# Mutating a nanobody against a toxin-antitoxin repressor

The target is the cytotoxic translational repressor of a toxin-antitoxin stability system from Hyphomicrobiales.

Target sequence: MKQVIYLAAAIKSLRKHQSDAARIVAKITIYAETPEAMANNIKKLVGSDEMRLRVGDYRIIFTETENEIIVSRIGPRGSIYE

Starting nanobody, numbered sequentially along the chain: EVQLVESGGGLVRAGGSLRLSCAASLRGYESLLKAMGWFRQDPGKEREFVAAIRWKSGSTSYPDSVKGRFTISKDNARNAVYLQMNNLKPEDTAVYYCAVSFVNATEEEAYLYWGQGTQVTVSS

Folding the sequences together gives this model.
Amino acid sequence: MKQVIYLAAAIKSLRKHQSDAARIVAKITIYAETPEAMANNIKKLVGSDEMRLRVGDYRIIFTETENEIIVSRIGPRGSIYE
Amino acid sequence: EVQLVESGGGLVRAGGSLRLSCAASLRGYESLLKAMGWFRQDPGKEREFVAAIRWKSGSTSYPDSVKGRFTISKDNARNAVYLQMNNLKPEDTAVYYCAVSFVNATEEEAYLYWGQGTQVTVSS
């Protein structure tokens, strides 16, 4: 299982969306443990190394190395492209 | 949903001791628990880290201001932590907050859920 690292912007978003934060973290954890379970919710972003995980109305932007999942942004669909 | 309740605060003379307790109701998210911690804040000052315990390993952390006087401990079955505060000083007067982190980070910002706080007052 890869280690999940949350960057400052992602943490700030989890604080902003506290009522949904546990559910979002749970889904990211499932991806880290069993990526195939989240296959229908994953999309590679065009022109970058970034991936997008969908959790309800939220989108999680991350990159992935051999040992780590690095979460850079979390937000509702309408706000994530900032 | 996620709820933290502190208890054990009060008024104590300098040199005395108090034991704070914090119980977390995680409501199905127990497997996400990465750390619990204690923070404190005086009116008009920045919130200060006091103690933390990593949930799986049991590793503890303290700032120099309380090291050797305060001890954090946990009860896995109850998702609870305790803060034993010995040799209390007037400078320890503050509202003490319990907090939970579901992420692997060490900074205060990673603690997403907080209790309402319990007042500790140390009189000279």

All structures and binding outcomes described here were computed, not measured in experiments.

1. The first round made F102Y in the nanobody's CDR3, where Phe102 packed against Ala22 in a target helix. The mutation was expected to reduce affinity, and the starting design was kept. Tyr102 still touched Ala22, although the binder's Leu32 no longer did. Tyrosine adds only a hydroxyl to the ring, which suggests that a polar group was unwelcome near this nonpolar surface.

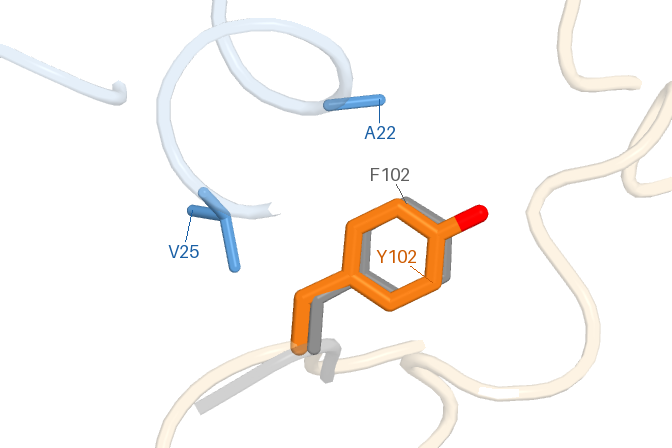
F102Y near target Ala22 and Val25, with the old side chain in gray, the new one in orange and the target's residues in blue. Throughout, dashed lines are the polar contacts of just the one model drawn; the discussion ignores those that don't recur across predictions.

2. F102E replaced the same ring, which rested on target Ala22, with an acidic side chain. This variant was predicted to bind far more weakly and was dropped. It could not be placed on the target with confidence. A carboxylate is costly to strip of water, and an alanine methyl group would offer it nothing in return.

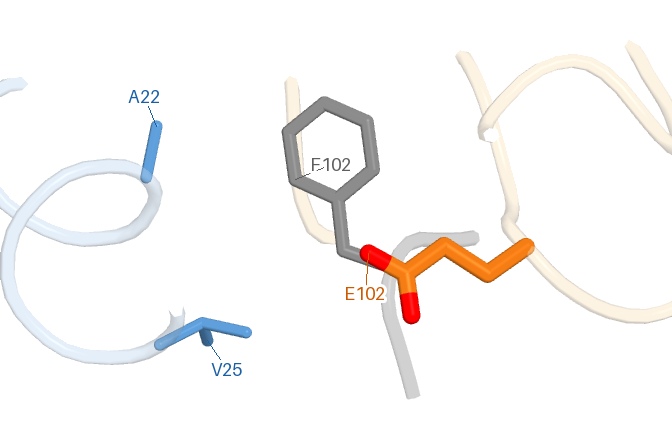
F102E with target Ala22 and Val25.

3. Asn104 in CDR3 only grazed Gln3 and Val4 on a target strand. Changing it with N104Y was predicted to be strongly deleterious, so the asparagine stayed. Tyr104 kept just a faint contact with Gln3. Such small differences do not explain so large an effect, though the bulky ring may have suited the loop's shape poorly.

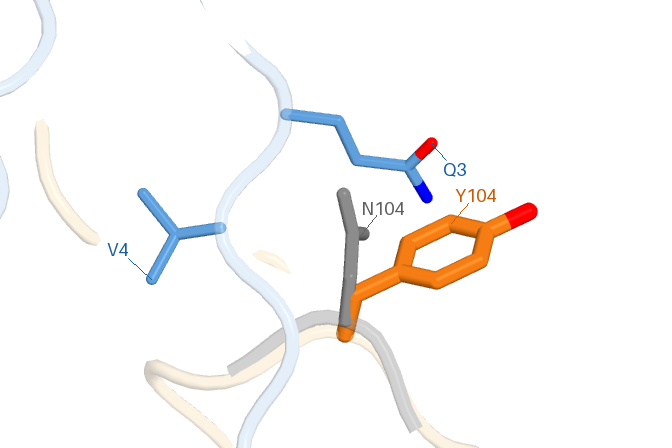
N104Y with target Gln3 and Val4.

4. E30S altered a CDR1 glutamate that had no consistent contact with the target. The mutation was predicted to be neutral and was not carried forward. Ser30 made no lasting contact either, so the charge here seemed to matter little. The binder's Leu32 again lost touch with target Ala22, which suggests that this contact was dispensable.

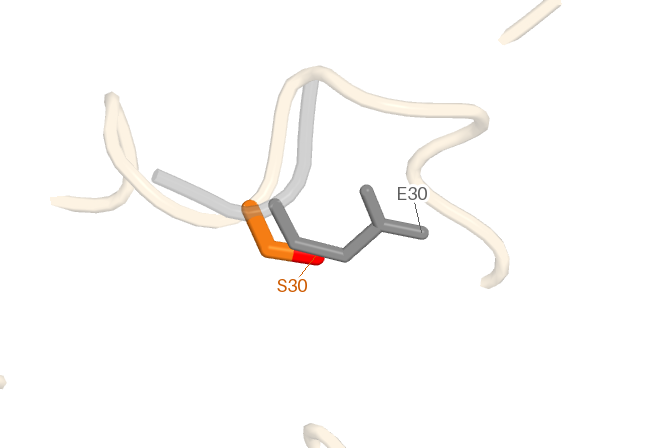
E30S, with no target residue close enough to be drawn.

5. The next round tried L112K in CDR3. Leu112 packed against Leu14 and Arg15 in a target helix, while its backbone hydrogen-bonded to Gln18. Affinity was expected to fall sharply, and the leucine was retained. No reliable bound arrangement emerged for the variant. Lysine probably fitted badly because it brought a positive charge to a hydrophobic contact beside an arginine.

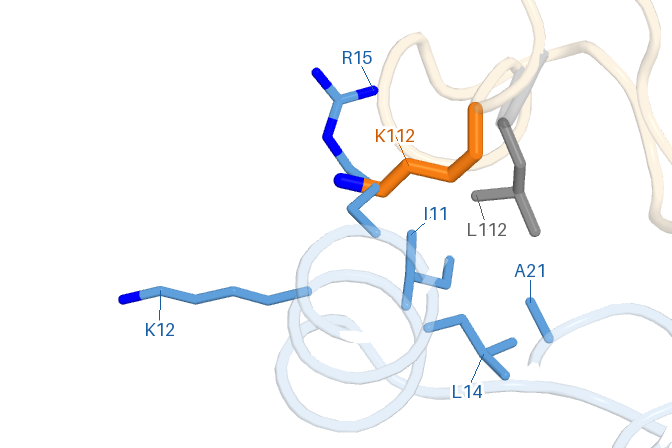
L112K laid onto the earlier design's pose, with target Ile11, Lys12, Leu14, Arg15 and Ala21.

6. Y111D changed the neighboring CDR3 residue, whose backbone formed a hydrogen bond with target Arg15. The variant was predicted to bind much more weakly and was set aside. Its position on the target was also uncertain. Aspartate could in principle make the same backbone bond, so that contact leaves the result unexplained. The tyrosine ring may have helped hold the loop in shape.

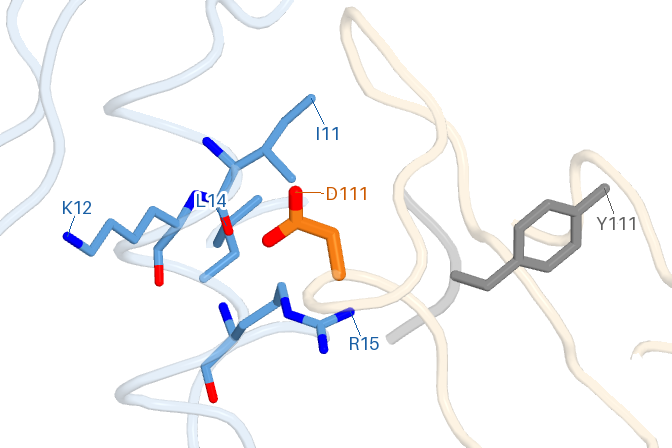
Y111D laid onto the earlier design's pose, with target Ile11, Lys12, Leu14 and Arg15.

7. Glu109 in CDR3 also reached target Arg15 through a backbone hydrogen bond. E109Y was expected to leave affinity about the same, and the best design so far stood. Tyr109 gave up that bond and packed against target Ala8 and Ile11. The new packing may have offset the loss, or the position may simply have contributed little.

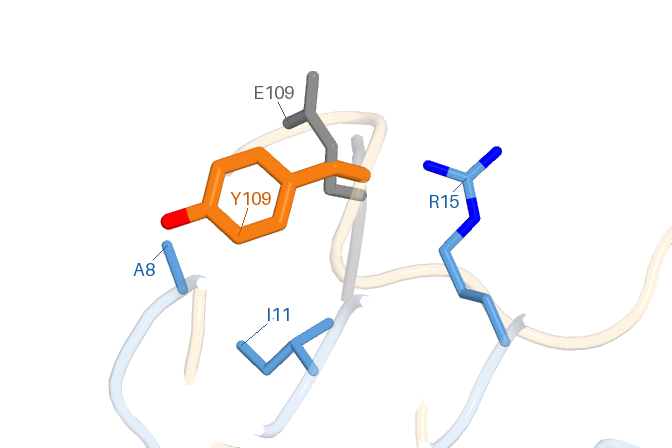
E109Y with target Ala8, Ile11 and Arg15.

8. Y113I replaced a CDR3 tyrosine that packed on target Gln18 and hydrogen-bonded to the backbone of Gln18 and Ala22. The mutation was predicted to be deleterious and was discarded. Ile113 only brushed Gln18. Being shorter and lacking a hydroxyl, isoleucine could not take over the hydrogen bonding, which likely accounted for the decline.

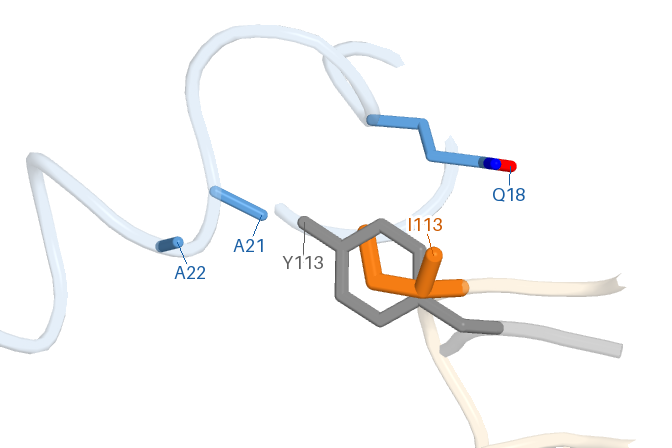
Y113I with target Gln18, Ala21 and Ala22.

9. In CDR1, L32V shortened a leucine that lay against Ala22, Val25 and Ala26 on one face of a target helix. Weaker binding was predicted, so Leu32 remained. Val32 touched Ala26 and Thr29 but neither Ala22 nor Val25, while the binder's Tyr113 gained packing on Ala22. Valine probably lacked the reach and shape to cover the surface around Val25.

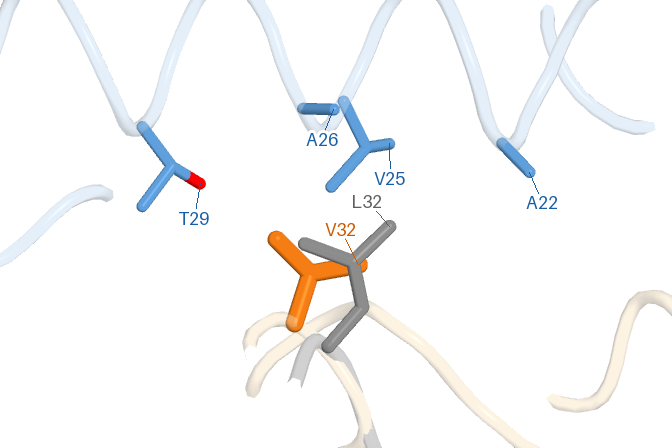
L32V with target Ala22, Val25, Ala26 and Thr29.

10. E109D trimmed one methylene from the glutamate whose backbone bonded to target Arg15. The predicted effect was neutral, and the mutation was not adopted. Asp109 preserved the backbone bond and added a salt bridge to Arg15. Ion pairs often gain little when they compete with water, which may be why this one made no clear difference.

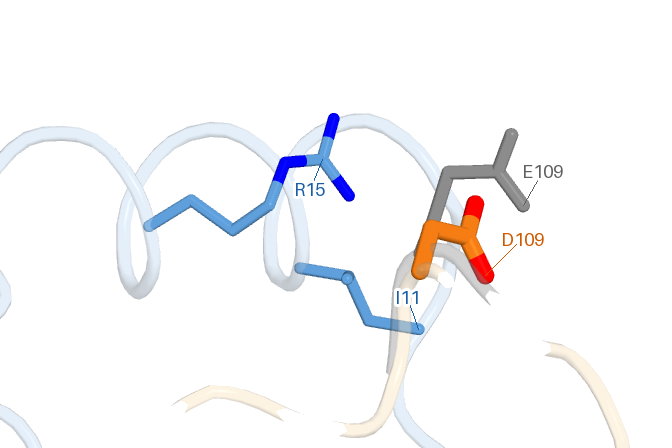
E109D with target Ile11 and Arg15.

11. A105N put an amide side chain in place of a CDR3 alanine that had no steady hold on the target. The mutation was expected to enhance affinity, and this variant became the best design so far. Asn105 hydrogen-bonded to the backbone of target Tyr6 and packed against Ile11. The binder's Asn104 also gained a hydrogen bond to Gln3, while Leu32 lost contact with Ala22. The amide probably helped by satisfying an available backbone group on the target strand.

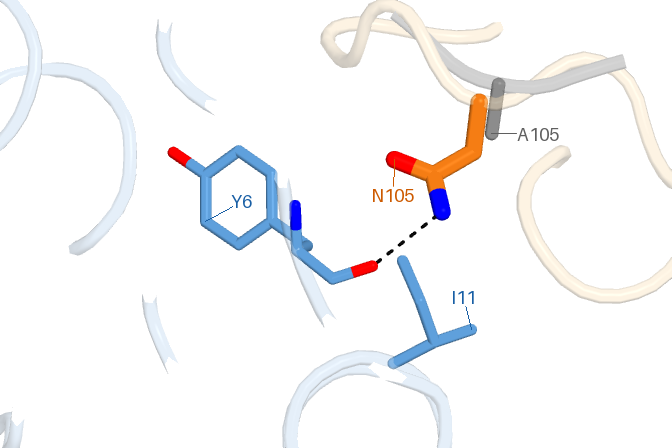
A105N with target Tyr6 and Ile11.

12. With Asn105 in place, V103W enlarged a CDR3 valine that packed on target Tyr6. The variant was predicted to bind far more weakly and went no further. Trp103 touched Tyr6, Ile11 and Leu14, and the binder's Phe102 and Leu112 gained packing on Val25 and Ala21, respectively. However, the hydrogen bonds from Asn104 to Gln3 and from Asn105 to Tyr6 disappeared, as did Leu32's contact with Thr29. The large indole likely displaced the loop from the strand, at a cost that extra packing could not repay.

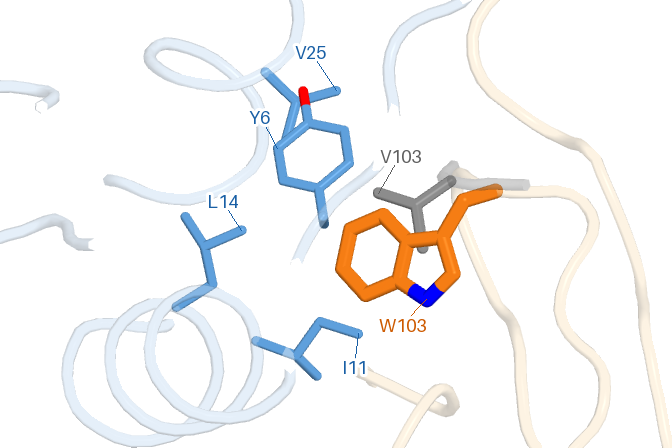
V103W with target Tyr6, Ile11, Leu14 and Val25.

13. N105L exchanged the asparagine that bonded to the target's Tyr6 backbone and touched Ile11 for a nonpolar residue of similar size. This was predicted to be strongly deleterious, and Asn105 was kept. Leu105 still packed on Ile11, but the bond to Tyr6 was gone, along with the one from binder Asn104 to Gln3. The comparison suggests that asparagine's value lay in hydrogen bonding more than in filling space.

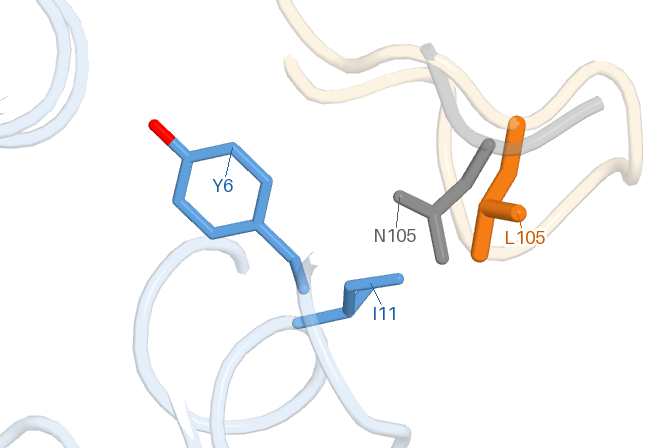
N105L with target Tyr6 and Ile11.

14. In the best design so far, Leu32 packed against target Val25, Ala26 and Thr29. L32M was expected to reduce affinity and was not retained. Met32 touched Ala22, Val25 and Ala26 but not Thr29. Elsewhere in the binder, Val103 gained packing on Val25 and Asn104 lost its bond to Gln3. Since both valine and methionine fared worse, leucine's particular length and branching seemed to matter beyond hydrophobicity alone.

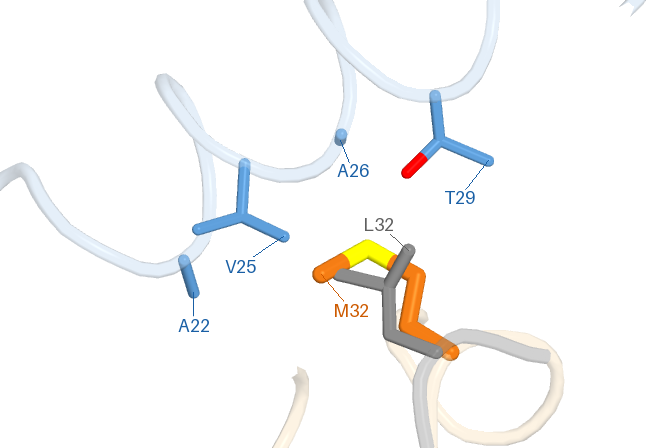
L32M with target Ala22, Val25, Ala26 and Thr29.

15. L112F placed an aromatic ring where leucine packed on target Leu14 and Arg15 and made a backbone hydrogen bond to Gln18. The variant was predicted to bind more weakly, so the best design so far was unchanged. Phe112 kept those contacts and also reached Ile11 and Ala21, while the binder's Asn104 lost its bond to Gln3. Broader contact did not mean a better fit, perhaps because the rigid ring crowded a site suited to leucine.

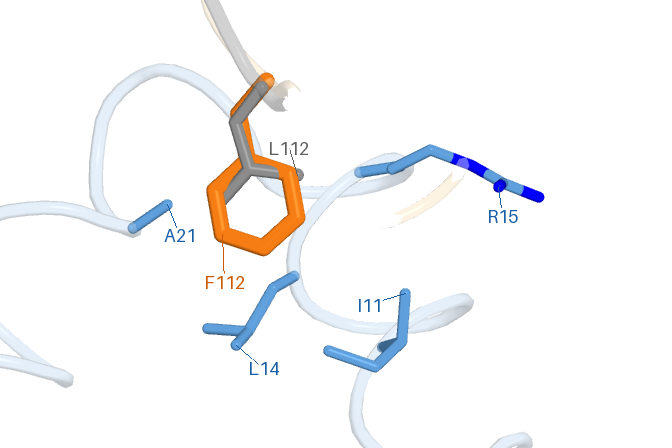
L112F with target Ile11, Leu14, Arg15 and Ala21.

16. F102L swapped the phenylalanine resting on target Ala22 for a smaller aliphatic residue. The mutation was predicted to be beneficial and was carried forward. Leu102 still packed on Ala22, and the binder's Val103 gained contact with Val25. Unlike tyrosine or glutamate, leucine kept the position nonpolar, and its smaller size may have let the loop settle against the helix. Asn104 lost its bond to Gln3 here too, so that bond appeared not to be essential.

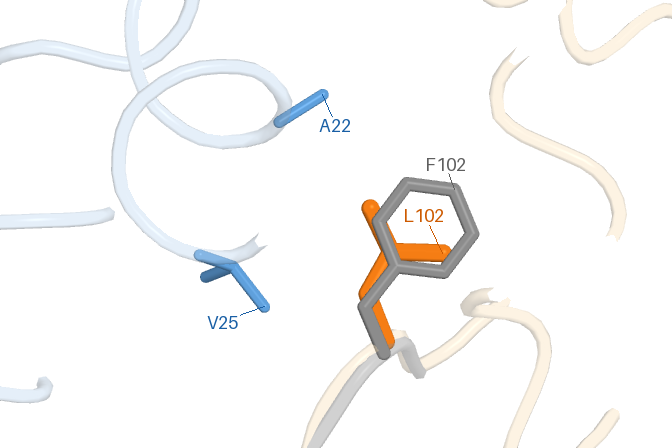
F102L with target Ala22 and Val25.

The best design overall combined A105N and F102L. It had a confidently modelled interface and was predicted to bind far more tightly than the starting nanobody.

Final sequence: EVQLVESGGGLVRAGGSLRLSCAASLRGYESLLKAMGWFRQDPGKEREFVAAIRWKSGSTSYPDSVKGRFTISKDNARNAVYLQMNNLKPEDTAVYYCAVSLVNNTEEEAYLYWGQGTQVTVSS

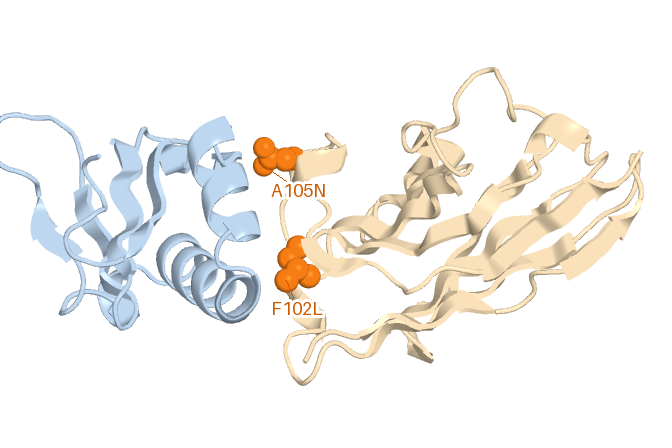
The final complex, with the target in pale blue, the binder in pale orange and the side chains that differ from the start as orange spheres.

For this target, the predictions favor well-fitted nonpolar side chains supported by hydrogen bonds to the target's backbone. The helical face from Ala22 to Thr29 is best served by leucine at binder positions 32 and 102, with the binder's untested Tyr29 packing on Ala22, Arg23 and Ala26. Binder position 112 also favors leucine, against target Leu14 and Arg15, and position 103 favors a compact valine touching Tyr6 and Val25. The preferred hydrogen-bonding side chains are asparagine at 105, for the Tyr6 backbone, and tyrosine at 113, for the backbone of Gln18 and Ala22.

The predictions argue against polarity at binder position 102, positive charge at 112, larger rings at 103 and 112, and loss of hydrogen bonding at 105 or 113. Asn104 and Tyr111 are worth keeping despite their sparse contacts, whereas positions 30 and 109 tolerated the mutations tried. Added packing or a new salt bridge was not in itself enough to raise predicted affinity.